# A minibinder on the helical face of a sigma factor

The starting design is an 87-residue minibinder that, as modelled, lays its second and third helices against a largely helical patch of an RNA polymerase sigma factor from Teredinibacter turnerae.

Target: MEQWLVFRAGALILAEKLIADKSEAQDIVQEALVKAGKARKIPDGEESSRAWFFTIVHNLCIDTLRVRHRLKYDSTISMDREVCRNCGPQETLEKRQQADQLRQAIAQLSLEHREIIALKDMLDFNYSQVGQILGLTPGTVMSRLHRARTQLREHFLTIGGRL

Starting design: SSEEFLKDMREFLDEEVDEEEAEEVIDVLEEILEEIEENEEDEELLEYAYKLLISILEGMYEFFIEPAKDEEELKKKFLKIVIKFFQ

The predicted pose of the binder on its target:
């Protein structure tokens, strides 16, 4: 149980990118922590066990989305803006605006593009771990990530972001 | 040259993965190389395109070379292609 708490913050990042409701994302992460704490066989090594834990988180997010989709026919996912919390006294208004624009651009991505961006670019999983977590072939990991990054750039620029 | 790089990488991949997966990877490399060629005069866009290229090369190493029993031999072949391109 305690061994998995170190991953809670990263798991919330992934869950919040997939689930618009922060309360549901927190419940998913809590359920993942419980499942990991009850597991009898755990991969050896910190990197392997982290990837395995995030597979649990990812699967719970997908299960939640499938239940939500069956109860609700609205397929549009709108990622709410998040207030820039810890901005620091020297952060400019322009930087805060760009952070909001990036968050909005990520919200415009498909689920498949959001999850691969979150795992690779926000959580720093390596390519092999991303393939493991998402159940994808190497070619699909590389092509989907490239396409996701291209789409993110296009959305960011369309919203008025600057590179 | 970009054409020689893509040819050499295609030959490398054909020994490691099936044709469909090799084409997926080559298509990604080709798109990035086109972006590099199109943005030679814009340093920021050029730097971004090279970062994308390096990221894909890291992915190829992690997926196809690092787990191989003949890792040292594959690493040598792969790096020779990469170094030749960046010369």
């Amino acid at each position: 149980m305690e061994q998995w708490l170190v991953f809670r913050a990263g798991a919330l990042i992934l869950a919040e990118k997939l689930i618009a409701d922060k309360s549901e994302a927190q419940d998913i992460v809590q359920e993942a922590l419980v499942k990991a704490g009850k597991a009898r066989k755990i991969p050896d090594g910190e990197e392997s066990s982290r990837a395995w834990f995030f597979t649990i988180v990812h699967n719970l997010c997908i299960d939640t989305l499938r239940v939500r989709h069956r109860l609700k026919y609205d397929s549009t996912i709108s990622m709410d803006r998040e207030v820039c919390r810890n901005c620091g006294p020297q952060e400019t208004l322009e930087k805060r605006q760009q952070a909001d624009q990036l968050r909005q651009a990520i919200a415009q991505l498909s689920l498949e593009h959001r999850e691969i961006i979150a795992l690779k670019d926000m959580l720093d999983f390596n390519y092999s771990q991303v393939g493991q977590i998402l159940g994808l072939t190497p070619g699909t990991v590389m092509s989907r990530l490239h396409r996701a990054r291209t789409q993110l750039r296009e959305h960011f620029l369309t919203i008025g972001g600057r590179l | 040259s970009s054409e020689e790089f893509l040819k050499d990488m295609r030959e490398f991949l054909d020994e490691e993965v099936d044709e469909e997966e090799a084409e997926e990877v080559i298509d990604v490399l080709e798109e990035i190389l086109e972006e590099i060629e199109e943005n030679e005069e814009d340093e920021e866009l050029l730097e971004y395109a090279y970062k994308l290229l390096i990221s894909i090369l890291e992915g190829m190493y992690e997926f196809f070379i690092e787990p191989a029993k003949d890792e040292e031999e594959l690493k040598k072949k792969f790096l020779k292609i990469v170094i030749k391109f960046f010369q």

Binder helix 2 runs past the target's P138, G139, S143 and H146, reaching R153 with a salt bridge. Helix 3 sets two phenylalanines against the target's P138 and M142 and hydrogen-bonds to Y127, S128 and R149. Below, residues numbered above 87 belong to the target and the rest to the binder.

All structures and binding effects here come from computation, not measurement. Each candidate is built on the running best and compared with it.

## Contacts from Y127 to R153

Is predicted binding increased, decreased or unchanged by E58R? Decreased. On helix 3, E58 only grazes the target's Y127, and arginine finds no lasting partner. M60 gains packing on M142, so the contacts do not explain the loss.

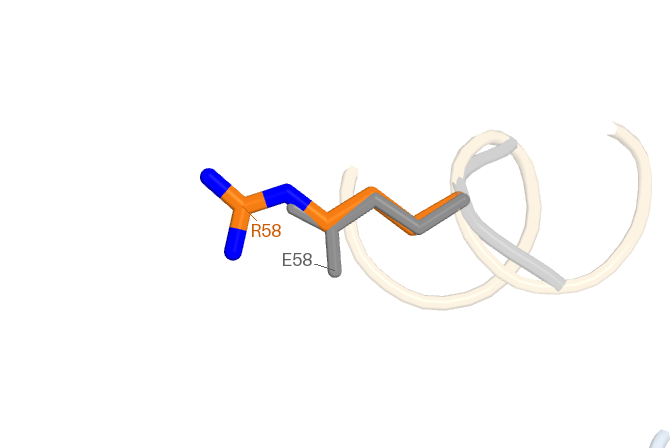
E58R, with no target residue near enough to draw; close-ups show the old side chain in gray, the new in orange and target residues in blue. Each close-up shows one of several predicted models, with close polar atoms joined by dashes; some don't hold up in repeat predictions, and the text doesn't count them.

What is the expected effect of L52Y/F63I? Greatly diminished binding, with no reliable pose. L52 lightly touches the target's H146 and R149, while F63 packs against Y127, S128, P138, V141 and M142. Isoleucine probably cannot fill the ring's place, though the bulkier tyrosine may also contribute.

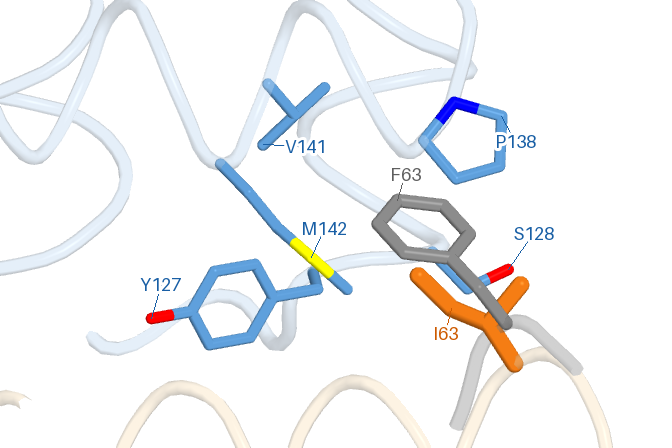
F63I with target Y127, S128, P138, V141 and M142.

Is there a predicted binding penalty from I32Y/E35H? Yes, a large one, and the binder's placement becomes uncertain. On helix 2, I32 packs on the target's H146 and E35 pairs with R153. Tyrosine may crowd the first contact, and histidine lacks the negative charge for the second; either could matter.

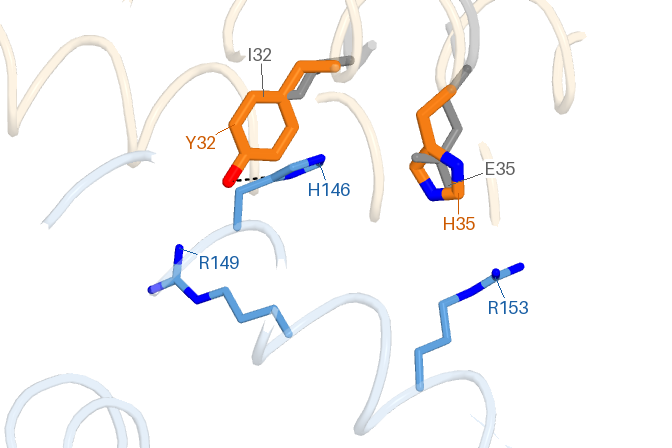
I32Y/E35H with target H146, R149 and R153.

Does I56F/E62F enhance predicted binding? No, it reduces it sharply, leaving no dependable model of the complex. I56 rests on the target's M142, and E62 hydrogen-bonds to the backbone of Y127 and S128. A phenylalanine side chain cannot make those bonds, and a ring at 56 may be too big.

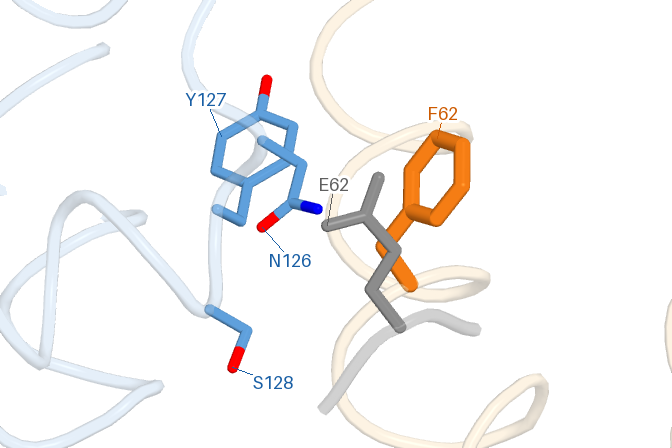
E62F with target N126, Y127 and S128.

Should M60R/F64K bind more tightly or more loosely than the running best? Far more loosely, by prediction, and without a settled pose. M60 brushes the target's M142, and F64 covers P138 and M142. Two positive charges plausibly suit this nonpolar patch poorly.

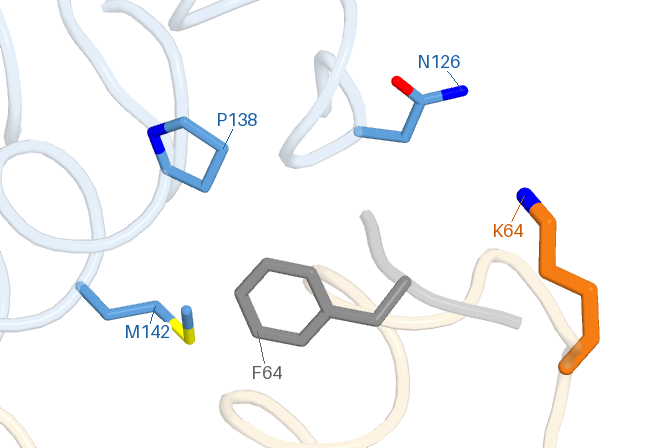
F64K laid onto the earlier design's pose, with target N126, P138 and M142.

Would F63H count as affinity-maturing? No, computed affinity erodes badly, and no trustworthy pose emerges. This substitution isolates position 63. Histidine keeps a ring but is smaller and more polar, suggesting that the hollow lined by the target's Y127, P138, V141 and M142 wants a large hydrophobic group.

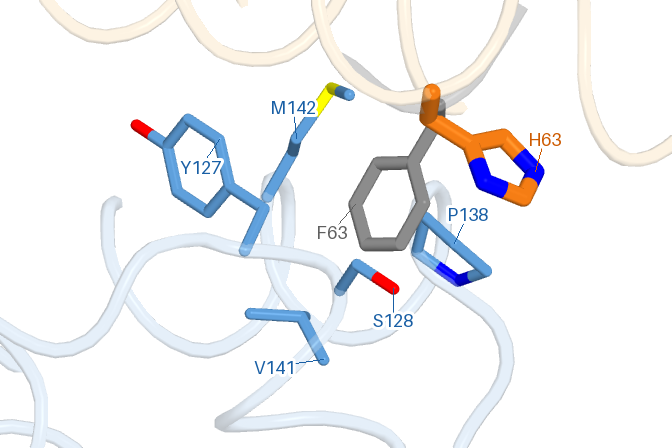
F63H with target Y127, S128, P138, V141 and M142.

## Around G139, M142 and H146

Does predicted binding rise, fall or hold with E24Q? It rises, and this candidate becomes the running best. Both side chains pack on the target's G139 from helix 2, so that contact does not explain the gain. A neutral amide may simply cost less to shield from water than a carboxylate.

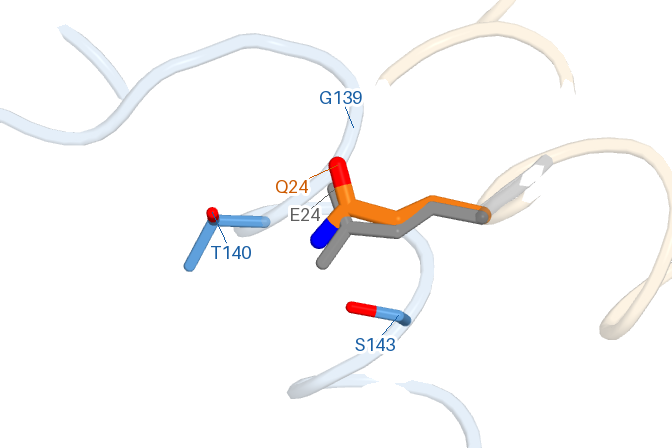
E24Q with target G139, T140 and S143.

What should we expect from G59E? Much weaker binding, with the docking left in doubt. G59 sits on helix 3, just within reach of the target's Y127 and M142. A long, charged side chain probably cannot be accommodated there.

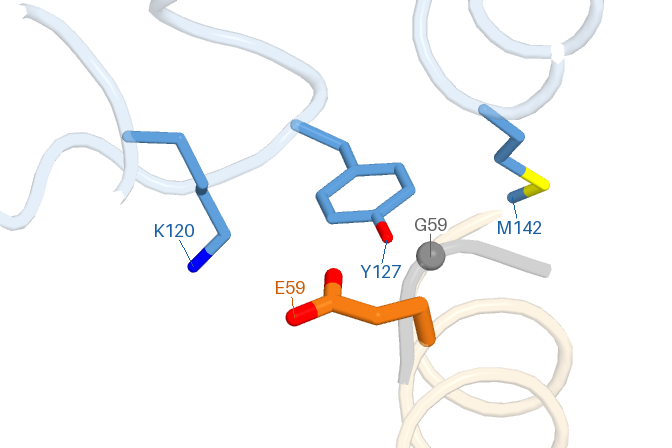
G59E with target K120, Y127 and M142.

Any predicted penalty from Y48W/L52Q? None; it is a bonus, and both substitutions carry forward. Y48 packs on the target's R153, whereas tryptophan spreads across R149, T150 and R153. Q52 settles against H146, which leucine only skims.

The gain comes despite losing V25's packing on M142, E31's hydrogen bond to H146 and E35's salt bridge. Broader packing may compensate, but neither substitution can be credited alone.

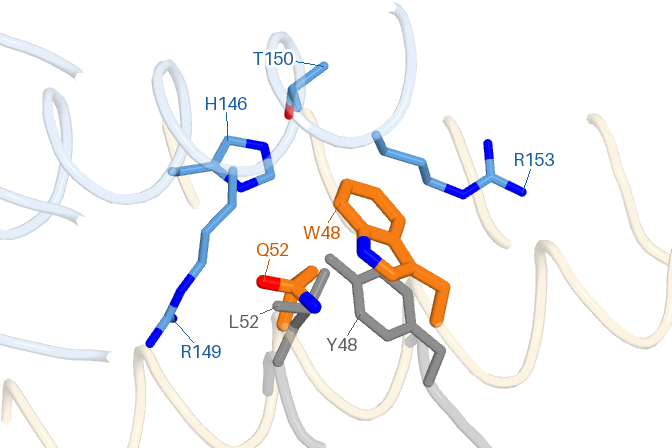
Y48W/L52Q with target H146, R149, T150 and R153.

Is E31F/Q52H predicted to enhance binding? No, it reduces binding greatly. F31 packs on the target's H146 and T150, where E31 now has little contact, and H52 adds R149 to its contact with H146. V25 regains M142, but I32 loses H146 and Q24 loses a hydrogen bond to T140. The added rings may displace better contacts.

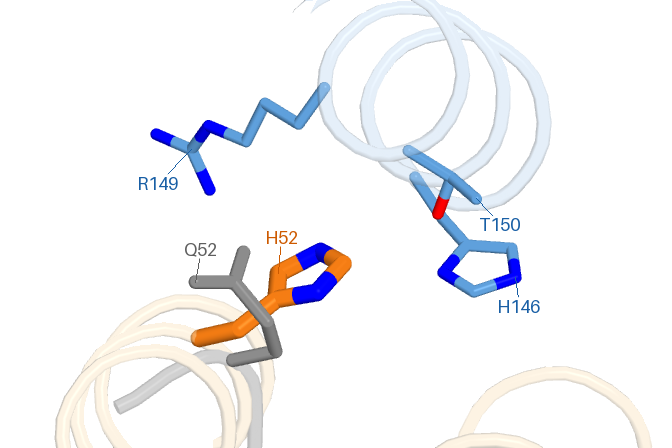
Q52H with target H146, R149 and T150.

Is the modelled binding of E21R tighter or looser? Looser. E21, on helix 2, packs on the target's P138 and G139 and hydrogen-bonds to the G139 backbone. Arginine keeps only P138, although V25 picks up M142. A carboxylate can accept a bond from an exposed backbone NH at the start of a helix, and arginine's side chain cannot, which may explain the loss.

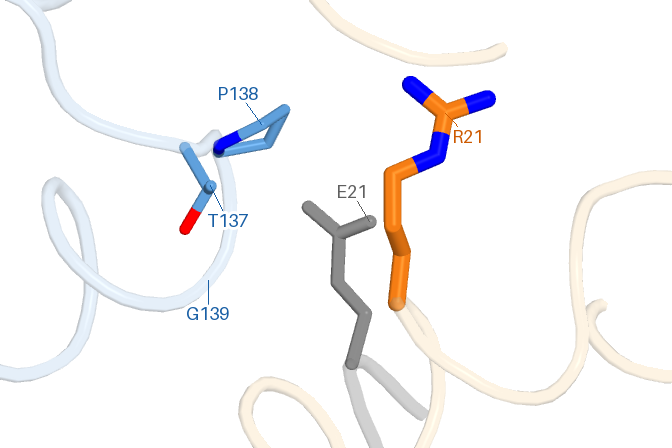
E21R with target T137, P138 and G139.

## Along helix 3 and across to helix 2

Would E44I/I56L mature affinity? Yes, predicted affinity improves, making this the running best. I44 packs on the target's L163, which glutamate hardly reaches, and L56 keeps the contact with M142. V25's packing on M142 and E35's salt bridge to R153 both return. Matching nonpolar side chains to nonpolar partners is a likely reason, though the two substitutions' shares are unknown.

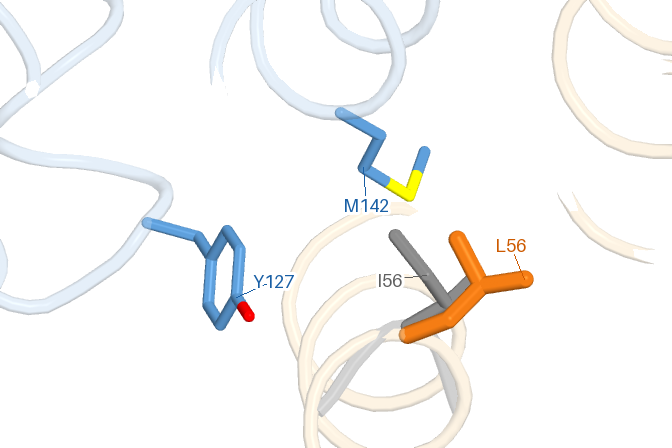
I56L with target Y127 and M142.

How would you classify predicted binding after S55Q/M60Y? Greatly decreased. Q55 keeps the backbone hydrogen bond to the target's Y127 and the bond to R149, but loses serine's additional bond to Y127. Y60, like methionine, only brushes M142. Q52 also loses H146 and F64 loses M142, suggesting that the larger side chains shift helix 3.

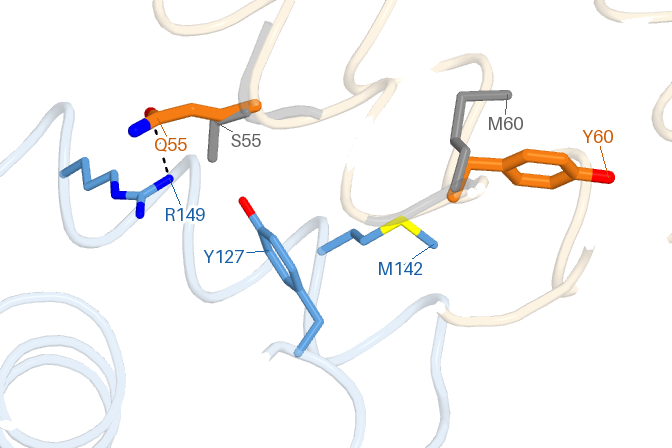
S55Q/M60Y with target Y127, M142 and R149.

What effect is expected from G59S? Essentially none, so the running best keeps glycine. Serine packs on the target's Y127 and M142, and E62 gains a hydrogen bond to S128, without a net benefit. Set beside G59E, this suggests room for a small, neutral side chain.

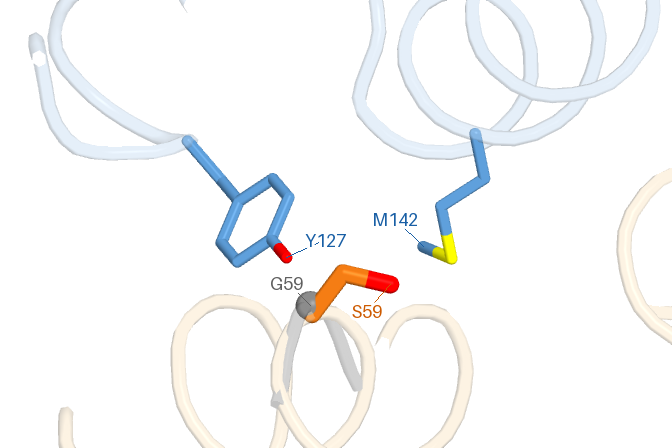
G59S with target Y127 and M142.

Does E35S/F64I carry a predicted penalty? Yes. S35 gives up the salt bridge to the target's R153, and I64 gives up the packing on P138 and M142; neither holds a steady contact. Q52 also comes off H146. Both replacements look too short to reach their partners.

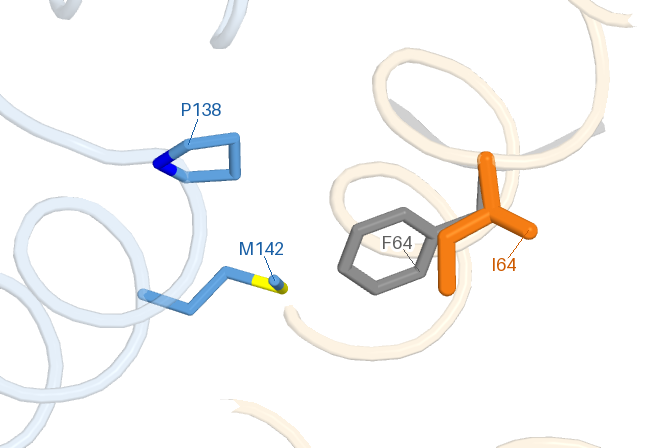
F64I with target P138 and M142.

Does V28Q/F64L strengthen modelled binding? No, it weakens it severely, and the pose cannot be trusted. V28 fits against the target's S143 and H146, where a longer, polar glutamine may not. Leucine keeps position 64 hydrophobic but lacks the ring that covers P138 and M142. Either substitution could be responsible.

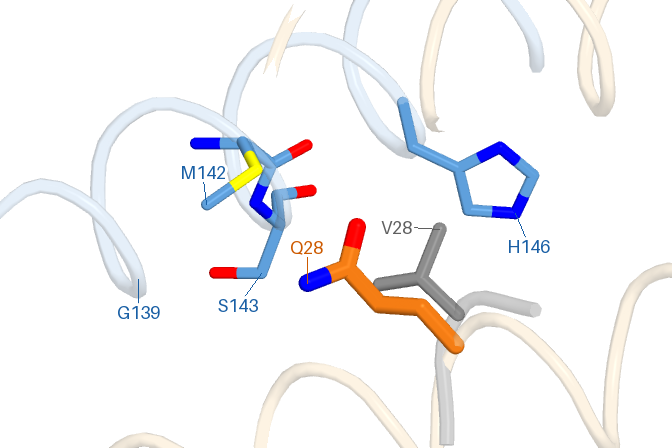
V28Q with target G139, M142, S143 and H146.

## The complex and what the target wants

The overall best carries E24Q/E44I/Y48W/L52Q/I56L. It is predicted to bind far better than the start, with a confidently modelled interface.

Final design: SSEEFLKDMREFLDEEVDEEEAEQVIDVLEEILEEIEENEEDEILLEWAYKQLISLLEGMYEFFIEPAKDEEELKKKFLKIVIKFFQ

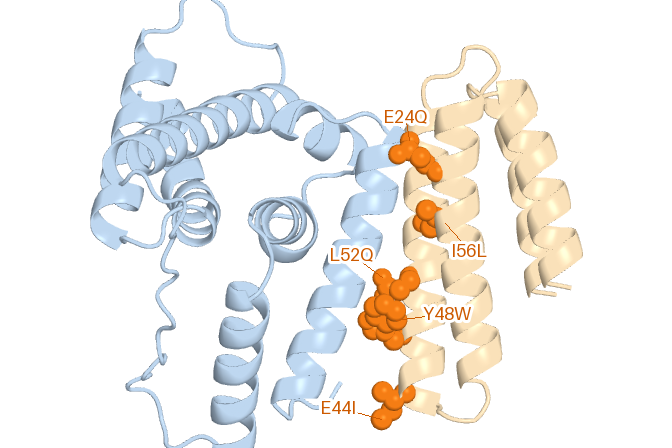
The whole final complex, with the target in pale blue, the binder in pale orange and side chains that differ from the start as orange spheres.

The predictions favor a hydrophobic center around the target's P138 and M142, with F63 in the hollow and V25, L56 and F64 beside it. The evidence is clearest for F63, since F64 changes only alongside other substitutions. Nearby, position 59 appears to need a small residue.

Along the rest of the face, they favor compact V28 and I32 with Q52 around the target's H146, a broad W48 over R149 and R153, and nonpolar I44 against L163. Polar contacts complete the fit: E21 and neutral Q24 at G139, S55 at Y127 and R149, E62 at the Y127 backbone, and E35 at R153.

They disfavor arginine at binder positions 21 and 58, new charges beside the target's M142, smaller replacements for the two phenylalanines, and extra rings crowded around H146.